Designing an Antibody Fv Against a Bacterial Addiction Module Antidote Protein

The target is an addiction module antidote protein from bacteria.

Target sequence: MSKKVKAAASWNMQERLYEDLRDPSYAAAYVNDALLEGDEVVFKTAVADVIRARGVGKVAEAAGINRVTIFKTLKPETRTSFTTYHSLLTACGIDFATRPMKPRPRSRSAHK

Starting antibody, heavy chain (HC) and light chain (LC): VH: EVQLVESGGGLIQPGGSLRLSCAASGLYLEIYHMSWVRQAPGKGLEWVSVLSSDGRTYYAGSVKGRFTISRDNSKNTLYLQMNSLRAEDTAVYYCARLSLFVGLDVWGQGTTVTVSS VL: DIQMTQSPSSLSASVGDRVTITCRASQSNFYILNWYQQKPGKAPKLLIYAADKLYSGVPSRFSGSGSGTDFTLTISSLQPEDFATYYCQQGPGLKGITFGPGTKVDIK

The structures and the effects on binding described here are all computed from models, and none has been tested in the laboratory.

1. The first step makes the substitution F30I in the LC, and it is computed to be neutral, so the starting design stays the running best. Phe30 sits in the first CDR loop of the light chain (residues are numbered straight along each chain). The change trades a flat aromatic ring for a smaller, branched aliphatic side chain, while keeping the position hydrophobic. The starting antibody is not placed on the target with confidence, and neither is this variant, so there are no dependable contacts to explain the result.

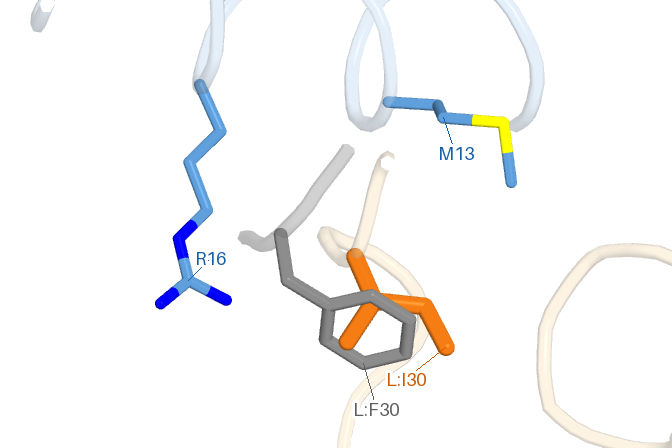
LC F30I, with the old side chain in gray, the new one in orange and the target's Met13 and Arg16 in blue. Only one of the repeated predictions is pictured each time, with dashes for its possible hydrogen bonds; only those that persist from model to model count as bonds in the text.

2. The next substitution is Y28L in the HC, which is predicted to bind more weakly than the running best, so Tyr28 is kept. This residue is in the first heavy-chain CDR loop. Tyrosine offers both an aromatic ring and a polar hydroxyl, and leucine has neither. The loss of polarity may be what matters, but that is an inference from the side chains alone, since neither version has a trustworthy placement.

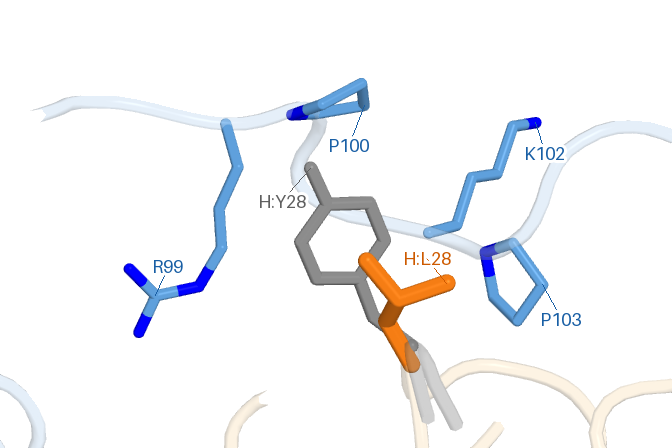
HC Y28L, shown with the target's Arg99, Pro100, Lys102 and Pro103.

3. This step joins two substitutions, HC R56F + LC K95S. Together they are computed to make no real difference, and the running best is unchanged. Arg56 lies in the second heavy-chain CDR loop and Lys95 in the third light-chain CDR loop. The pair removes two positive charges, putting an aromatic ring in place of one and a small polar group in place of the other. With no reliable contacts before or after, the model cannot say whether both changes are harmless or whether one offsets the other.

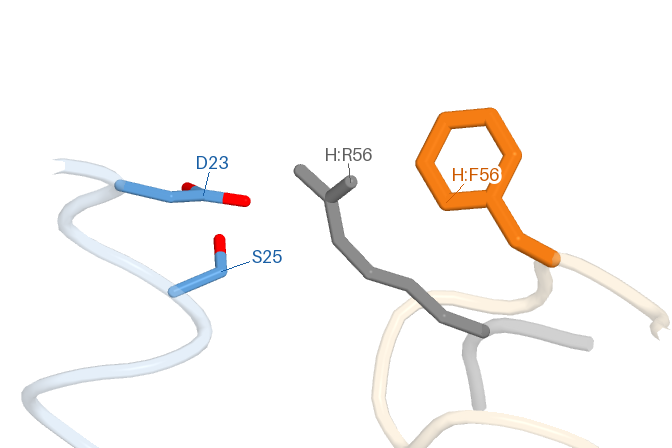
HC R56F, shown with the target's Asp23 and Ser25.

4. Position 28 of the HC returns with Y28E, a substitution predicted to bind about as well as the running best, which therefore keeps its tyrosine. Glutamate also lacks the aromatic ring, yet it does not carry the penalty computed for leucine. One reading that fits both results is that this position tolerates a polar or charged group better than a purely greasy one. The placement is again too uncertain to show which target residues would be involved.

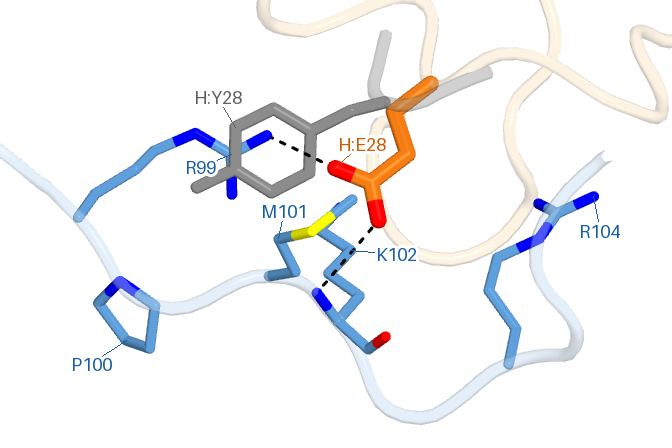
HC Y28E, shown with the target's Arg99, Pro100, Met101, Lys102 and Arg104.

5. HC R56Y puts a different aromatic residue at position 56, and its computed effect is neutral; arginine stays in the running best. Tyrosine removes the positive charge, as phenylalanine did, but brings a hydroxyl with it. Here the substitution stands alone, so it gives a cleaner view than step 3: the charge of Arg56 does not appear to be essential. No confident contacts are available to take the explanation further.

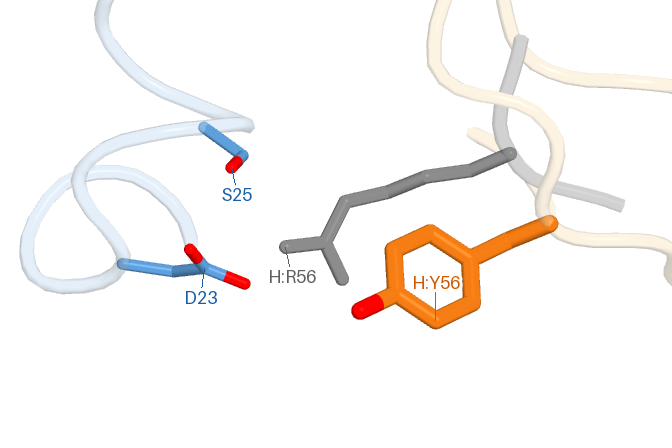
HC R56Y, shown with the target's Asp23 and Ser25.

6. In the HC, E30L is predicted to leave binding essentially where it was, and Glu30 remains in the running best. The residue belongs to the first heavy-chain CDR loop, two places along from Tyr28. Leucine replaces a negative charge with a hydrophobic side chain, a considerable change in character. That it has so little computed effect is not explained by the contacts, because neither model places the antibody securely.

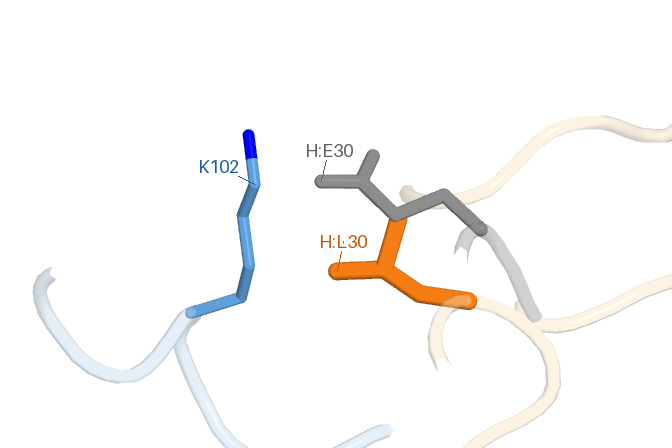
HC E30L, shown with the target's Lys102.

7. Two heavy-chain substitutions are made together, E30R + L100G, and the pair is computed to be unfavorable, so neither is carried forward. E30R reverses the charge at position 30, while L100G strips a bulky hydrophobic side chain from the third CDR loop. Either change could plausibly cost binding. Because they were made together and no dependable contacts exist for comparison, the loss cannot be assigned to one of them.

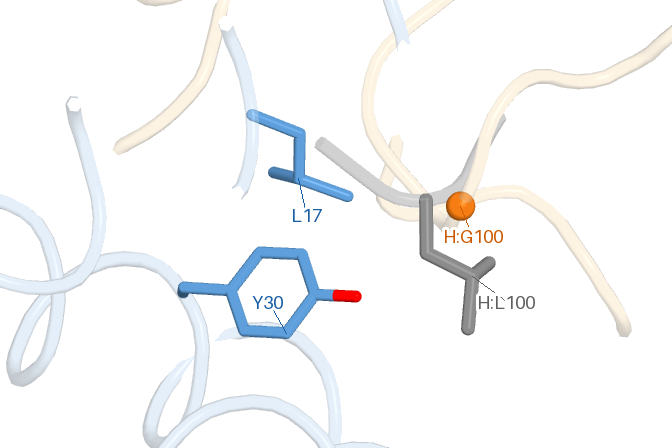
HC L100G, with the old binder laid onto the new pose and the target's Leu17 and Tyr30 drawn.

8. The LC substitution Y31I is predicted to bind more weakly, and the running best keeps Tyr31. This tyrosine is in the first light-chain CDR loop, next to the Phe30 of step 1. Isoleucine is still hydrophobic but gives up both the aromatic ring and the hydroxyl. Either loss could account for the result, and without a confident placement the contacts do not separate them.

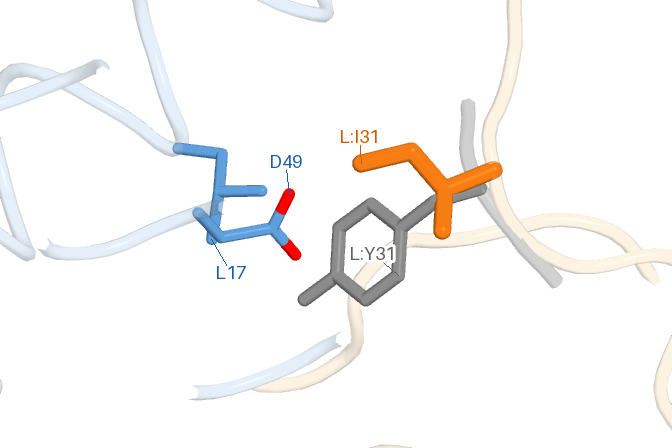
LC Y31I, with the old binder laid onto the new pose and the target's Leu17 and Asp49 drawn.

9. At the same LC position, Y31F is also computed to be unfavorable, and tyrosine is retained once more. This is a much finer change: phenylalanine keeps the ring and lacks only the hydroxyl. The likely inference is that the hydroxyl itself contributes to binding, which also fits the result for isoleucine. The models still offer no reliable contact to confirm it.

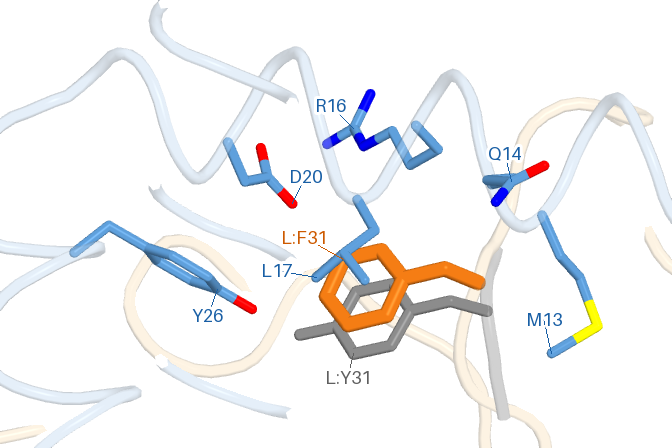
LC Y31F, shown with the target's Met13, Gln14, Arg16, Leu17, Asp20 and Tyr26.

10. HC S99N is predicted to bind more tightly than the running best and becomes the new one. Position 99 is in the third heavy-chain CDR loop. Nothing firm can be said of the contacts Ser99 made, but the new model is placed with confidence. In it, the side chain of Asn99 hydrogen-bonds to the backbone of the target's Asp33, lies against that same residue, and forms a further hydrogen bond with the target's Glu37. Asparagine's longer, uncharged amide probably suits this polar, acidic spot better than serine's short hydroxyl.

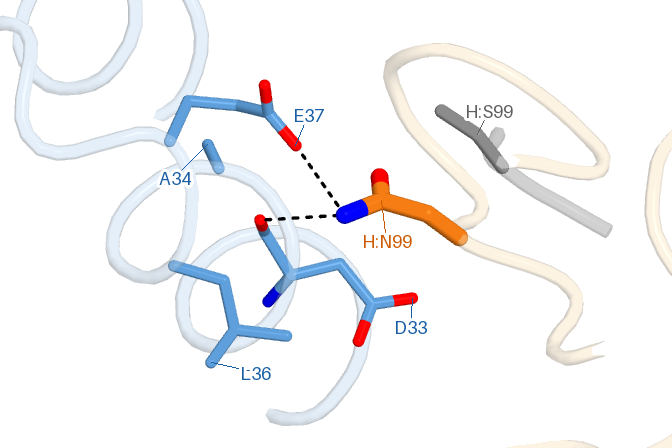
HC S99N, shown with the target's Asp33, Ala34, Leu36 and Glu37.

11. The next step combines HC N99D + LC N29S, and the pair is computed to be unfavorable; the running best keeps both asparagines. Before the change, HC Asn99 bonds to the target's Asp33 and Glu37, while LC Asn29, in the first light-chain CDR loop, makes only marginal contact with the target's Arg16. Afterward the placement is no longer confident. Aspartate would bring a negative charge toward two acidic target residues, so repulsion is a reasonable suspicion, but the LC change was not tested separately and may share the blame.

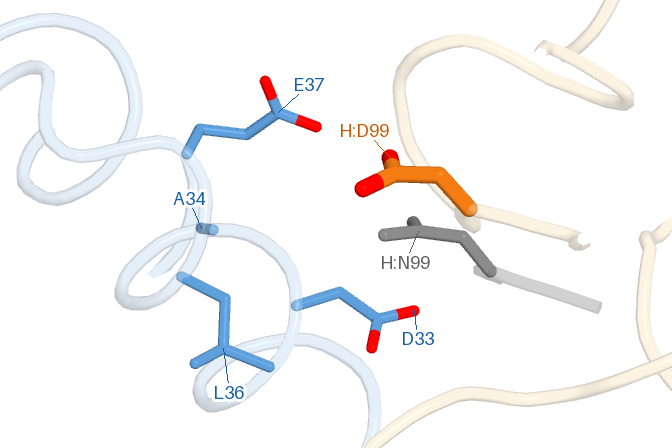
HC N99D, shown with the target's Asp33, Ala34, Leu36 and Glu37.

12. HC L100K is predicted to bind far more weakly, a large loss, and Leu100 stays. In the running best, this third-loop leucine nestles against the target's Tyr26, Ala29 and Tyr30, and its backbone hydrogen-bonds to the target's Asp33. With lysine, the model loses its confident placement altogether. A charged side chain is probably a poor match for this largely hydrophobic patch.

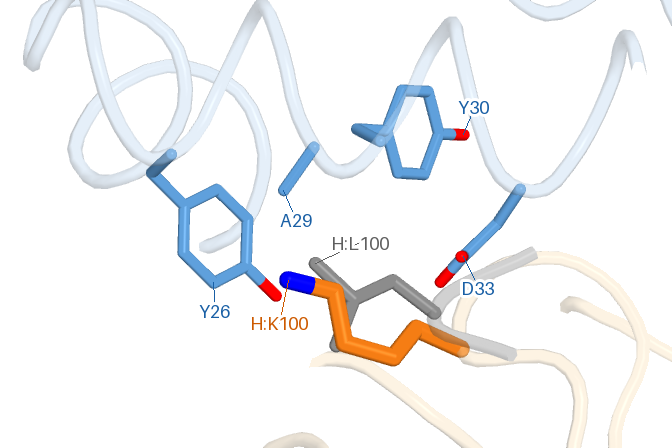
HC L100K, shown with the target's Tyr26, Ala29, Tyr30 and Asp33.

13. LC P92R is computed to be favorable and joins the running best. Pro92, in the third light-chain CDR loop, has only slight contact with the target's Arg16, Asp20 and Tyr26. Arg92 forms salt bridges with the target's Glu19 and Asp20. It also lies against the target's Arg16, a neighbor of like charge, so the new position is not ideal in every respect. Elsewhere, the backbone of LC Ser28 gains a hydrogen bond to Arg16, while LC Leu94 loses its contact with Tyr26. The gain most likely comes from pairing a positive charge with two negative ones.

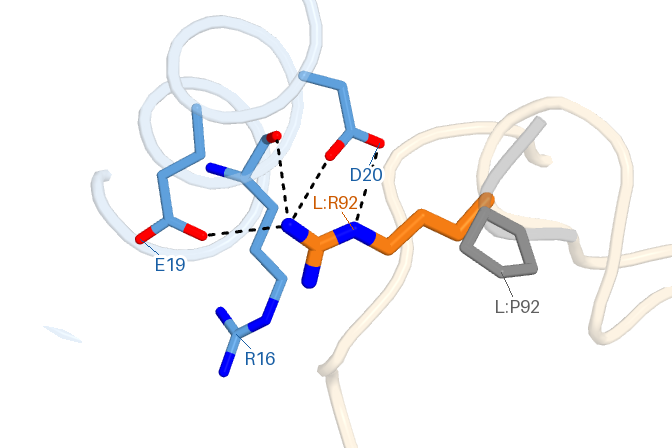
LC P92R, shown with the target's Arg16, Glu19 and Asp20.

14. Two third-loop substitutions in the HC come together, F101L + D105S, and the pair is predicted to bind more tightly, giving a new running best. Phe101 touches the target's Tyr30, Ala34, Val42, Thr45 and Ala46; Leu101 keeps all of these except Ala34. Asp105 sits near the target's Glu37, a clash of like charges that the neutral Ser105 removes. Around them, HC Ile31 now meets the target's Leu36, HC His33 hydrogen-bonds to Asp33, and HC Arg97 forms a salt bridge with Glu37. HC Ser25 loses its contact with Pro105, and HC Val102 its contact with Glu37. Relief of the repulsion may help, but the two changes were not separated.

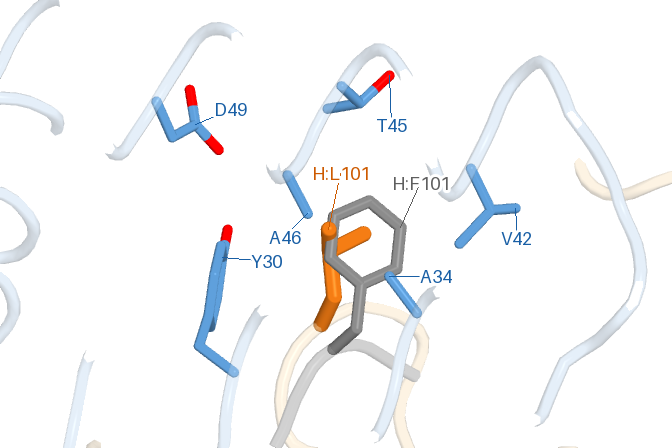
HC F101L, shown with the target's Tyr30, Ala34, Val42, Thr45, Ala46 and Asp49.

15. HC H33R is computed to be favorable, and it too is carried forward. Residue 33 is in the first heavy-chain CDR loop, where His33 hydrogen-bonds to the target's Asp33. Arg33 instead forms a salt bridge with that aspartate and lies against it. The full positive charge of arginine probably suits this acidic partner better than histidine does. One contact is lost elsewhere: LC Ser56 no longer hydrogen-bonds to the target's Asp39.

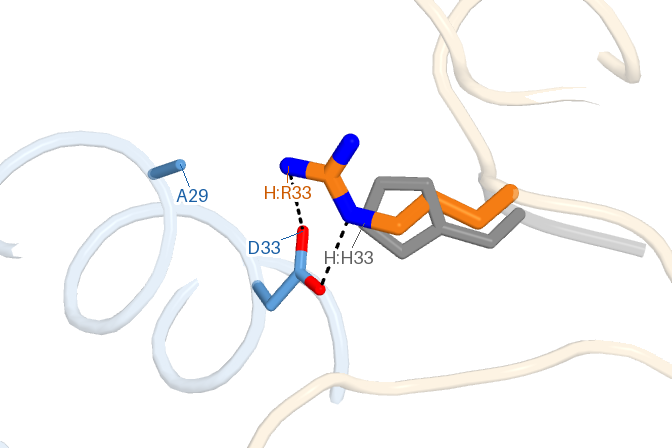
HC H33R, shown with the target's Ala29 and Asp33.

The last running best is the overall best. It carries H33R, S99N, F101L and D105S in the HC and P92R in the LC, and it is predicted to bind much more tightly than the starting design.

Final antibody, HC and LC: VH: EVQLVESGGGLIQPGGSLRLSCAASGLYLEIYRMSWVRQAPGKGLEWVSVLSSDGRTYYAGSVKGRFTISRDNSKNTLYLQMNSLRAEDTAVYYCARLNLLVGLSVWGQGTTVTVSS VL: DIQMTQSPSSLSASVGDRVTITCRASQSNFYILNWYQQKPGKAPKLLIYAADKLYSGVPSRFSGSGSGTDFTLTISSLQPEDFATYYCQQGRGLKGITFGPGTKVDIK

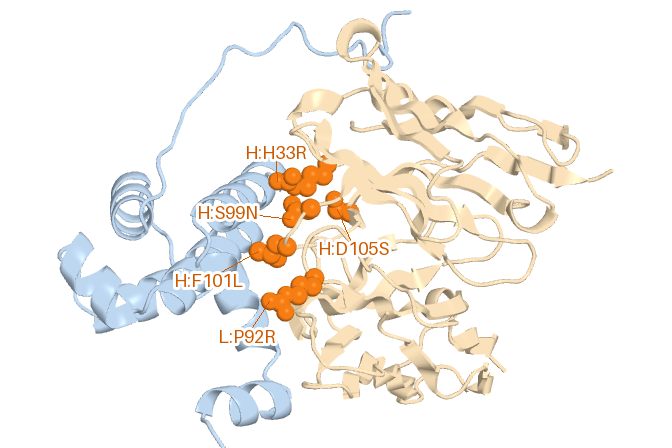
The whole final complex, with the target in pale blue, the binder in pale orange and the side chains that differ from the start as orange spheres.

What the predictions favor for this target is a hydrophobic center ringed by well-matched charges. The third heavy-chain loop supplies the center. Leu100 meets the target's Tyr26, Ala29 and Tyr30, and lysine there is computed to be very costly. Leu101 reaches Tyr30, Val42, Thr45 and Ala46, though its benefit over phenylalanine was never separated from that of D105S.

Around this center, the target's acidic residues favor positive or neutral polar partners: HC Arg33 for Asp33, HC Arg97 and Asn99 for Glu37, and LC Arg92 for Glu19 and Asp20. Negative charge near Glu37 is best avoided, a lesson that remains tentative because N99D and D105S each came with another change.

LC position 31 calls for tyrosine. In the final model it hydrogen-bonds to the target's Asp20 and Tyr26, and both replacements without the hydroxyl are predicted to be weaker. HC Tyr28 meets the target's tail around Met101 to Pro105; leucine is predicted to be worse there, but glutamate is not. HC Glu30 forms salt bridges with the target's Arg99 and Lys102, yet leucine is computed to do equally well, so those bridges may add little. HC position 56 and LC position 30 tolerate the changes tried and make no listed contact in the final model, so they look like less promising places to seek gains.